Side-chain substitutions in an antibody Fv modelled against pyrimidine/purine nucleoside phosphorylase

This site on pyrimidine/purine nucleoside phosphorylase poses a problem of mixed chemistry. A largely aromatic and sulfur-containing patch includes a glutamate, and beside it an acidic loop lies close to basic side chains. A binder has to cover nonpolar surface while accommodating charges of both signs. Nothing here was tested at the bench: all structures and all effects on binding are computed predictions.

Target sequence: MSQFENVTIIKKANVYYDGKVTSRSILFQDGSKKTLGILMPGQYDFGTDEKEIMEILDGELLVKLPGQEVWSEIKGGQSFEVPAKSRFQMDVKKISDYCCSYIQNS

Starting Fv: VH: QVQLKQSGPGLVAPSQSLSITCTVSGFSLDDDDVSWVRQPPGKGLEWLGVIFADGSTYYNSALKSRLTISKDNSKSQVFLKMNSLQSEDTARYYCASEDSSNFALDYWGQGTSVTVSA VL: DVLMTQSPLSLPVSLGDQASISCRSSQSLQSHGGGYQLEWYLQKPGQSPKLLIYKGSKRNSGVPNRFSGSGSGTDFTLKISRVEAEDLGVYYCFQNRVSSSTFGGGTKLEIK

The predicted pose of the binder on its target:
Amino acid sequence: MSQFENVTIIKKANVYYDGKVTSRSILFQDGSKKTLGILMPGQYDFGTDEKEIMEILDGELLVKLPGQEVWSEIKGGQSFEVPAKSRFQMDVKKISDYCCSYIQNS
Amino acid sequence: QVQLKQSGPGLVAPSQSLSITCTVSGFSLDDDDVSWVRQPPGKGLEWLGVIFADGSTYYNSALKSRLTISKDNSKSQVFLKMNSLQSEDTARYYCASEDSSNFALDYWGQGTSVTVSA
Amino acid sequence: DVLMTQSPLSLPVSLGDQASISCRSSQSLQSHGGGYQLEWYLQKPGQSPKLLIYKGSKRNSGVPNRFSGSGSGTDFTLKISRVEAEDLGVYYCFQNRVSSSTFGGGTKLEIK
């Protein structure tokens, strides 16, 4: 599915790195959360609270995941996971469109 | 009801080792992480390390060479071992676990008072 | 490692006063999902620490709404809008990066 239905969208954007990374929060009826956002070219360092599944809908970036010493290439149509309570780094090569899912422990 | 109960020696000779057991109930060590924190008398809190649900460990870099955190999930026990104790290791030692809803140290043991003296 | 600096070290107040406690980190604590890898704890005399605030600004269950956390990046503030006797004790900020977690030095909230 390329769309979400019956969701709540929080109007105020999430803005990081002076606007170079932005997103909007999408709340689902089951209580789960995703964000839809844009990564401008640049280098970013972010922490995680929940485990994250980062789906790159379009674009190109390198990601350095926790415990890894090398960067992995991610292009549109690919995804990566980041453990909870961790940090990851991105080197974004092209404007990238993403959907992030926040995975709660059950 | 989540509880963390601690046991271990109260008095330790210099250069000896400390072993403290944290017995948990109300959650599974397969699912949640446990951290260790200490507090010297009259001083602040110092994070020592964590053991994750998957068994991986991270330690305070200044103490890493002397610390081992391990667990036995079937017994609901987490262990802190610290080697080569000196007087500055005198402190109250706590284990603490996270609540899955806030990702923070919401549940704390009662603490184990450890004195290092000749 | 991330250095956490709290101020003031001691904060004398009268009951009913507003109190403000500062915490500064040497590195950004920004989380990708919003909020920050920053927590506030209260330790009352003779007790284990208790969680007050997580993700920089979210109150833990059972924490009165007179407590609020704010800040961004490297600068964080805990405010108590009207201090009560049960609020006295030592407040700690804590950055929760998995491999390098650290506490601030503490701020003692006490009666003038």

Numbering is sequential along each chain and follows no antibody numbering scheme. Binder residues are marked VH or VL. Each candidate is built on and compared with the current lead, which is initially the starting Fv.

(1) Relative to the current lead, VL p.Gln30Lys is predicted to make the Fv a poorer binder. In the lead, this CDR-L1 glutamine lies against target Tyr16 and Phe46, and its backbone hydrogen-bonds to that of target Gly47. The candidate has no reliable pose, so the contacts of the lysine are unknown. A positive charge may suit this aromatic surface less well than a neutral amide. The mutation is not kept.

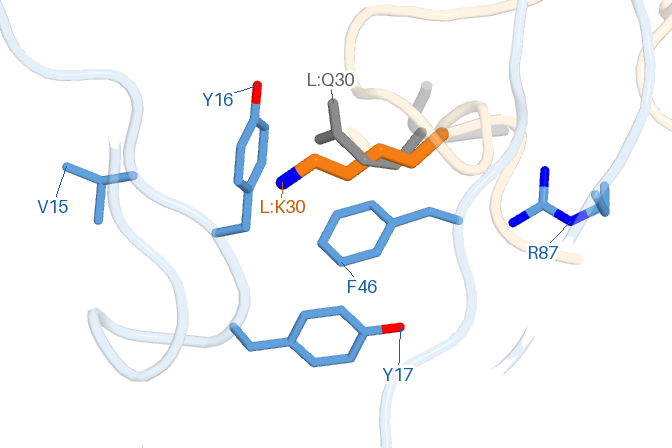
VL p.Gln30Lys overlaid on the lead's pose near target Tyr16 and Phe46, with the old side chain in gray, the new one in orange and target residues in blue. Dashes in these pictures mark polar contacts in a single prediction; the description keeps to bonds found in a majority of the models.

(2) The VL p.His32Lys/p.Gly33Met candidate, modelled with the target, appears to be a much weaker binder. VL His32 of CDR-L1 nestles among target Phe46, Glu52, Met54, Phe88, Tyr98 and Cys100. It hydrogen-bonds to target Glu52 and Tyr98, and through its backbone to target Tyr16 and Gly47. The backbone of VL Gly33 bonds to target Lys33. No dependable pose emerges for the candidate. Lysine probably cannot replace a flat ring that both packs and forms directional bonds, although the methionine may be equally responsible. Both mutations are discarded.

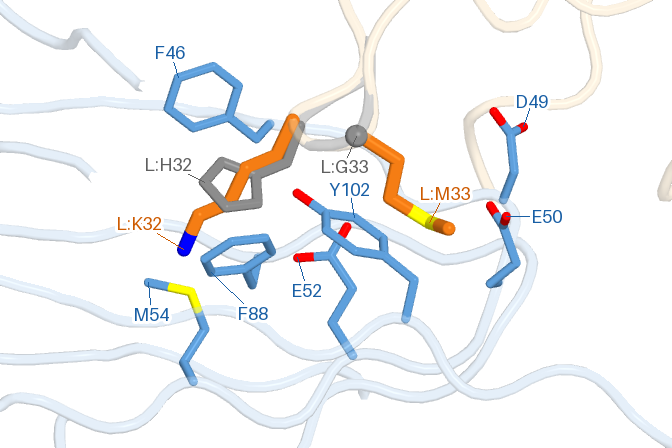
VL p.His32Lys/p.Gly33Met placed on the lead's pose, with target Phe46, Glu52, Met54 and Phe88.

(3) As a result of VL p.Gly34Ala, predicted affinity for the target is lost relative to the lead. This CDR-L1 glycine makes a backbone hydrogen bond to target Tyr16, and the alanine candidate cannot be placed with certainty. Since only a methyl group is added, the loop may need either the space or the backbone angles that glycine allows. Glycine is retained.

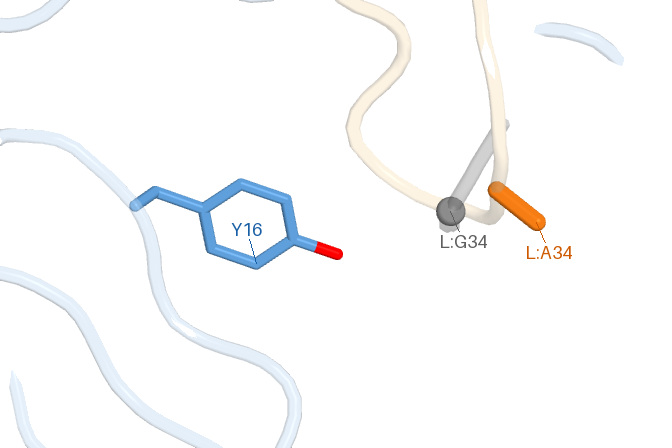
VL p.Gly34Ala beside target Tyr16.

(4) Set against the current lead, VH p.Ala104Gly is computed to bind about equally well. Neither residue at this CDR-H3 position touches the target consistently, but the pose shifts. VH Phe52 and VH Tyr58 come to rest on target Arg87, and the backbone of VH Ser100 bonds to target Lys85. Meanwhile VL Gln30 loses its contacts with target Tyr16, Phe46 and Gly47. The gains and losses seem to cancel, and the lead is unchanged.

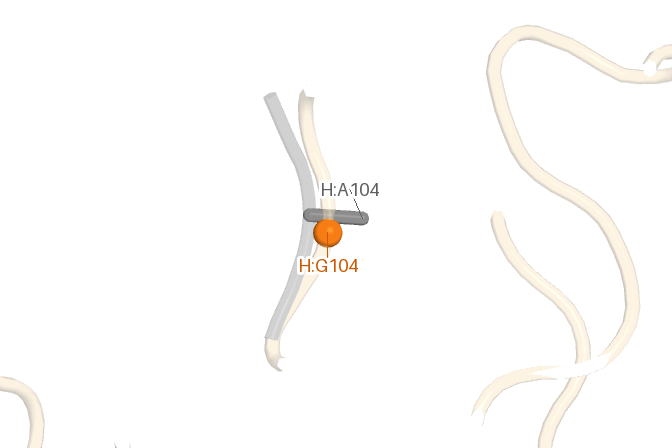
VH p.Ala104Gly, with the lead overlaid on the candidate's pose and no target residue near enough to draw.

(5) Compared with the current lead, VH p.Phe103Val yields a poorer predicted binder. The CDR-H3 phenylalanine rests against target Asp49, Glu50 and Lys85, a reminder that charged residues also offer carbon surface for packing. The candidate's pose is uncertain, but a short, branched valine plausibly cannot span these residues as a ring does. It is not carried forward.

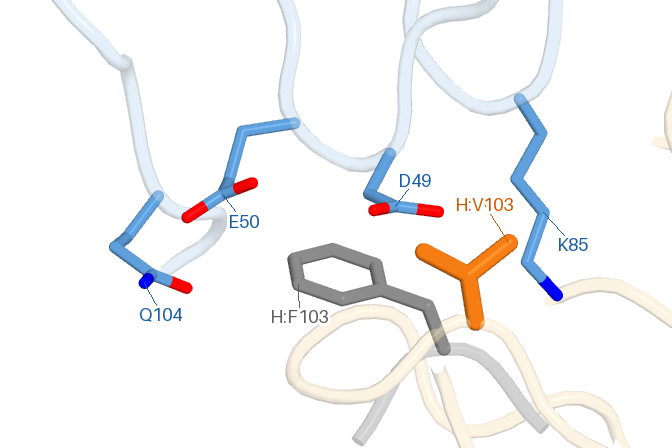
VH p.Phe103Val superposed on the lead's pose, with target Asp49, Glu50 and Lys85.

(6) In the model, the VH p.Glu98Thr/p.Ala104Val candidate is seemingly a weaker binder. Both positions are in CDR-H3, where VH Glu98 forms a salt bridge with target Lys85 and VH Ala104 has no stable target contact. The candidate does not settle into a reliable pose. Threonine is short and uncharged, so loss of the bridge is a likely cause, though the effect of the valine cannot be separated out. Neither mutation is kept.

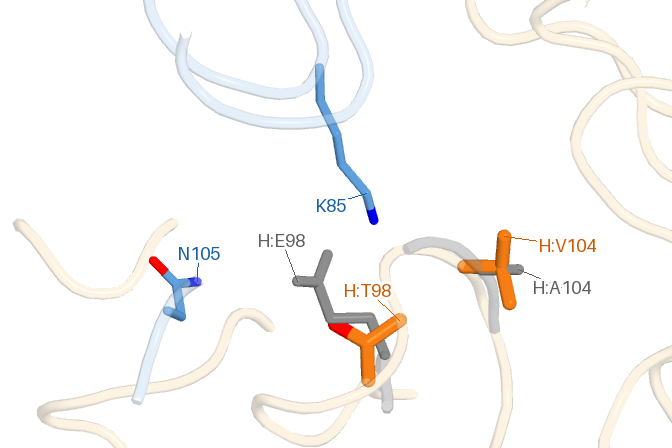
VH p.Glu98Thr/p.Ala104Val on the lead's pose, with target Lys85 and Asn105.

(7) With VL p.Gly33Phe/p.Arg97Glu, predicted affinity falls sharply. In the lead, VL Arg97 of CDR-L3 packs against target Arg87 despite their like charges, so a glutamate there might look attractive. The same candidate, however, puts a large ring on VL Gly33, whose backbone bonds to target Lys33. Without a trustworthy pose, crowding in CDR-L1 cannot be distinguished from loss of the arginine packing, and the value of the charge reversal alone remains unknown. The lead stands.

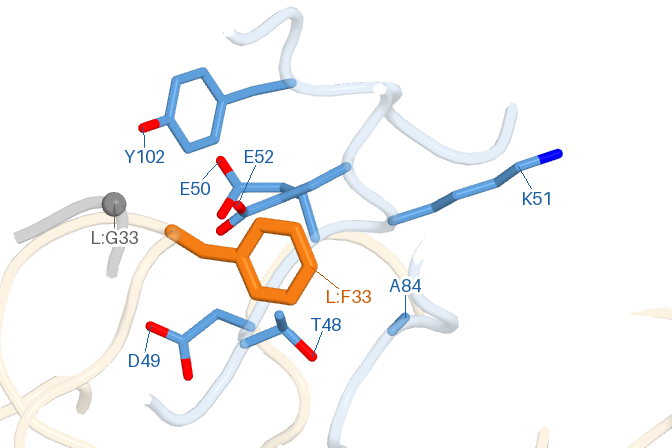
VL p.Gly33Phe laid onto the lead's pose, with target Asp49, Glu50, Glu52 and Tyr102.

(8) For VH p.Glu98Arg/VL p.Gly33Tyr, the predicted binding is far worse than that of the current lead. The arginine replaces the salt-bridge partner of target Lys85 with a like charge, and the tyrosine adds bulk next to the closely packed VL His32. The candidate's contacts cannot be assigned, and either change could be disruptive. Methionine, phenylalanine and tyrosine at VL 33 all accompany large setbacks, which suggests little room there, although each comes with a second mutation. The pair is set aside.

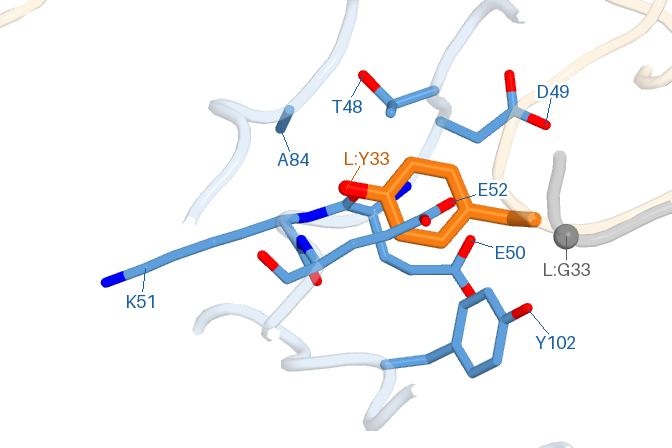
VL p.Gly33Tyr laid onto the lead's pose, with target Asp49, Glu50, Glu52 and Tyr102.

(9) Relative to the current lead, VL p.Gly34Lys/p.Val98Ile is expected to make the Fv a much poorer binder. VL Val98 of CDR-L3 packs against target Lys85, and isoleucine is a conservative extension of it. Lysine is a far more drastic change for VL Gly34, the backbone partner of target Tyr16. No convincing pose is obtained. Because alanine alone is unfavorable at VL 34, the lysine is the likelier cause, but the isoleucine is not tested separately. Both are dropped.

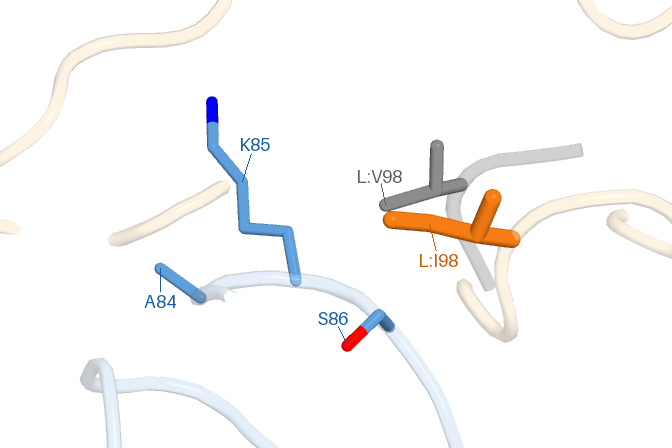
VL p.Val98Ile beside target Ala84, Lys85 and Ser86.

(10) Modelled with the target, the VH p.Glu98Gln/VL p.Val98Gln candidate seems to bind more weakly. Both original residues contact target Lys85, the glutamate by charge and the valine by packing. Glutamine at VH 98 preserves the length of glutamate but cannot form a salt bridge. The pose is unresolved, so a role for the charge is an inference, and the VL mutation may also contribute. The lead is retained.

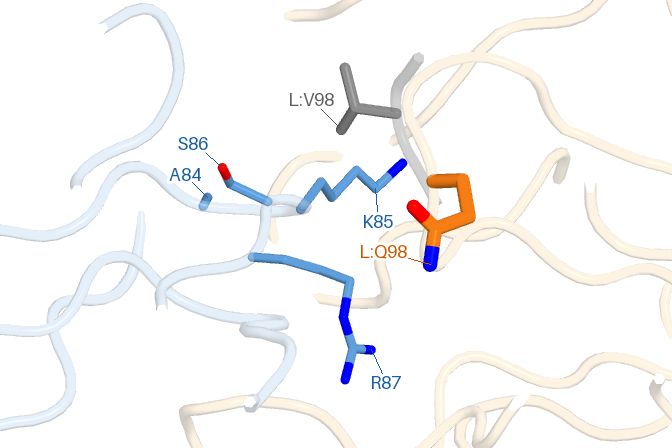
VL p.Val98Gln overlaid on the lead's pose, with target Lys85, Ser86 and Arg87.

(11) Following VL p.Ser28Gly/p.Leu29Trp, computed affinity for the target declines. These CDR-L1 residues only graze target Arg87 in the lead, and the candidate has no well-defined pose, so direct contacts do not explain the result. Added flexibility and a bulky indole may disturb the loop that presents VL Gln30 and VL His32. Neither mutation goes forward.

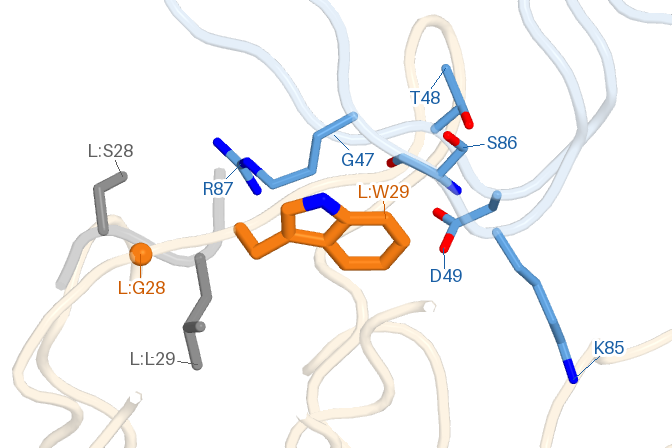
VL p.Ser28Gly/p.Leu29Trp placed on the lead's pose, with target Thr48, Ser86 and Arg87.

(12) Against the current lead, VH p.Phe103Trp/VL p.Gly34Tyr is predicted to bind less well. Tryptophan keeps an aromatic face where VH Phe103 meets target Asp49, Glu50 and Lys85, but is larger. Tyrosine replaces the glycine that bonds to target Tyr16. The candidate cannot be positioned reliably. Loss of that glycine could account for the result by itself, so little can be concluded about the tryptophan. Both mutations are rejected.

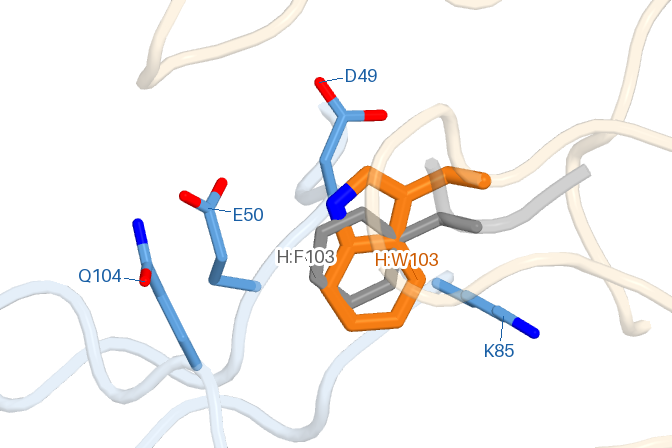
VH p.Phe103Trp with target Asp49, Glu50, Lys85 and Gln104.

(13) In comparison with the current lead, VH p.Ser100Asn/VL p.His32Trp gives a poorer predicted binder. VH Ser100 of CDR-H3 only brushes target Gln104, whereas VL His32 is surrounded by target residues and bonds to target Glu52 and Tyr98. The new contacts are undetermined. Tryptophan is aromatic but larger, and lacks the second ring nitrogen of histidine. Together with the lysine candidate, this suggests a need for a compact polar ring, though neither candidate isolates the position. The lead is unchanged.

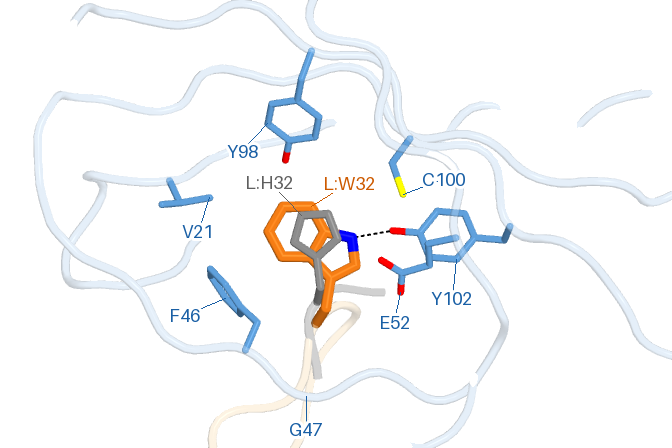
VL p.His32Trp among target Phe46, Glu52, Tyr98 and Cys100.

(14) The VH p.Glu98Asp candidate is, by prediction, a weaker binder. Aspartate retains the charge that pairs with target Lys85 but is one methylene shorter. Although the pose is uncertain, this single mutation suggests that reach matters. A need for both length and negative charge would also fit the threonine, arginine and glutamine candidates. Glutamate is retained.

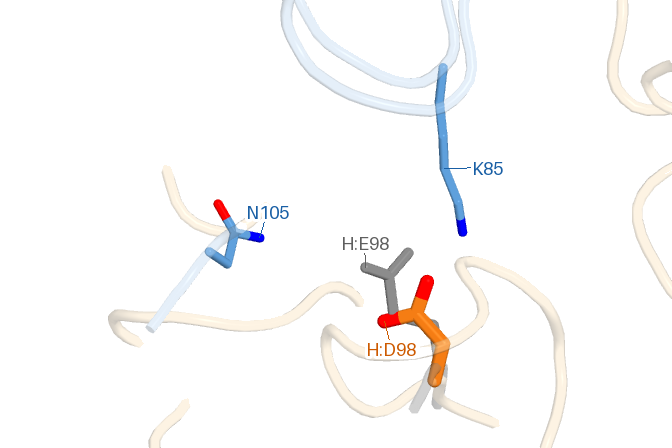
VH p.Glu98Asp superposed on the lead's pose, with target Lys85 and Asn105.

(15) As a result of VL p.Gln30Tyr/p.Gly34Trp, a large amount of predicted affinity is lost. Both original residues contact target Tyr16, and VL Gln30 also engages target Phe46 and Gly47. Aromatic side chains might seem suited to this surface, yet no credible pose is found. The tryptophan fits the pattern of every replacement tried for VL Gly34, leaving the effect of the tyrosine unclear. Neither is adopted.

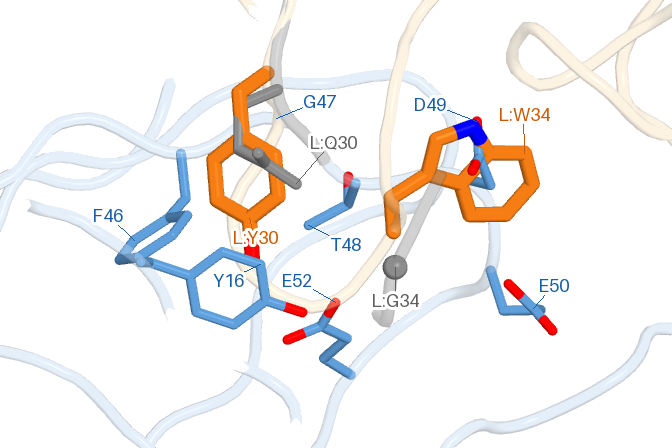
VL p.Gln30Tyr/p.Gly34Trp on the lead's pose, with target Tyr16, Phe46 and Gly47.

(16) Set against the current lead, VH p.Ser56Asp is computed to bind better. Neither serine nor aspartate at this CDR-H2 position makes a persistent target contact, so the contacts do not account for the gain. Longer-range attraction to target Lys85 and Arg87, or an effect on loop shape, is possible but speculative. This candidate becomes the current lead.

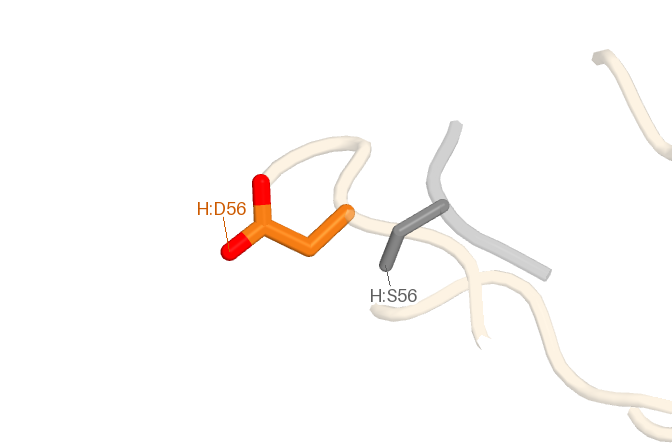
VH p.Ser56Asp, with no target residue near enough to draw.

(17) Relative to the current lead, which now carries VH Asp56, VH p.Phe103Tyr/VL p.Val98His is predicted to make the Fv a much better binder. In that lead, VH Phe103 packs on target Asp49 and Glu50, and VL Val98 on target Ser86. The tyrosine keeps both acidic neighbors and also lies against target Lys85. The histidine packs on the same lysine and hydrogen-bonds to target Asp49, which a valine side chain cannot do. Elsewhere, VH Asp33 gains packing on target Lys85 while VH Glu98 loses it but keeps its salt bridge, and VL Gln37 no longer rests on target Gly47. Polar rings plausibly suit this charged surface by combining packing with hydrogen-bonding capacity, but neither mutation can be credited alone. Both are carried forward.

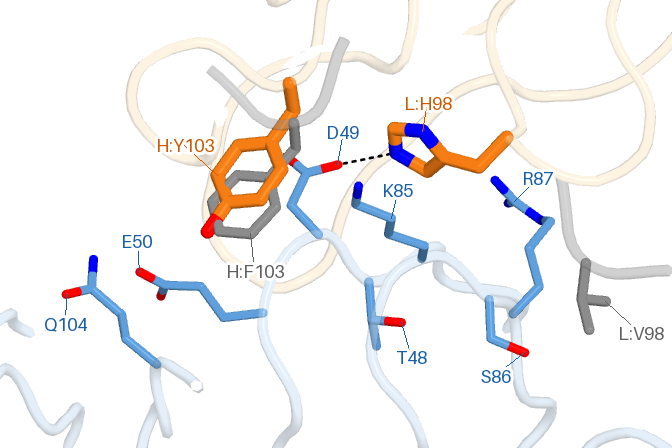
VH p.Phe103Tyr/VL p.Val98His with target Asp49, Glu50, Lys85 and Ser86.

The best design overall is candidate 17, which carries VH p.Ser56Asp/p.Phe103Tyr and VL p.Val98His. It is predicted to bind far better than the starting Fv, and its interface is modelled with confidence.

Final Fv: VH: QVQLKQSGPGLVAPSQSLSITCTVSGFSLDDDDVSWVRQPPGKGLEWLGVIFADGDTYYNSALKSRLTISKDNSKSQVFLKMNSLQSEDTARYYCASEDSSNYALDYWGQGTSVTVSA VL: DVLMTQSPLSLPVSLGDQASISCRSSQSLQSHGGGYQLEWYLQKPGQSPKLLIYKGSKRNSGVPNRFSGSGSGTDFTLKISRVEAEDLGVYYCFQNRHSSSTFGGGTKLEIK

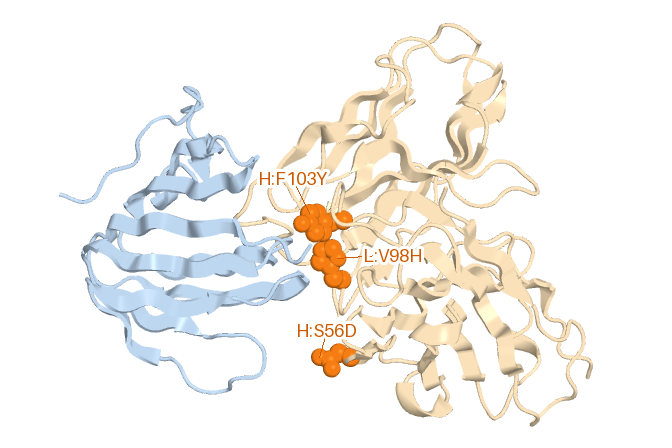
The whole final complex, with the target in pale blue, the Fv in pale orange and side chains that differ from the start as orange spheres.

For this target, the predictions favor a compact polar ring, histidine at VL 32, that packs among target Phe46, Met54, Phe88, Tyr98 and Cys100 and bonds to target Glu52. Around it they favor a neutral glutamine at VL 30, against target Tyr16 and Phe46, and glycine at VL 34 and probably VL 33. On the charged side, target Lys85 is best served by a full-length glutamate at VH 98, joined in the final model by a salt bridge from VH Asp33. Tyrosine at VH 103 and histidine at VL 98 are favored as a pair against target Asp49 and Lys85, and aspartate at VH 56 helps for reasons that remain unclear. VL Gln37 bonds to target Thr48 and Arg87, and VL Arg97 packs on that arginine, but neither is varied alone. The predictions argue against adding bulk or positive charge to CDR-L1, shortening or neutralizing VH Glu98, and replacing the ring at VH 103 with a small aliphatic side chain.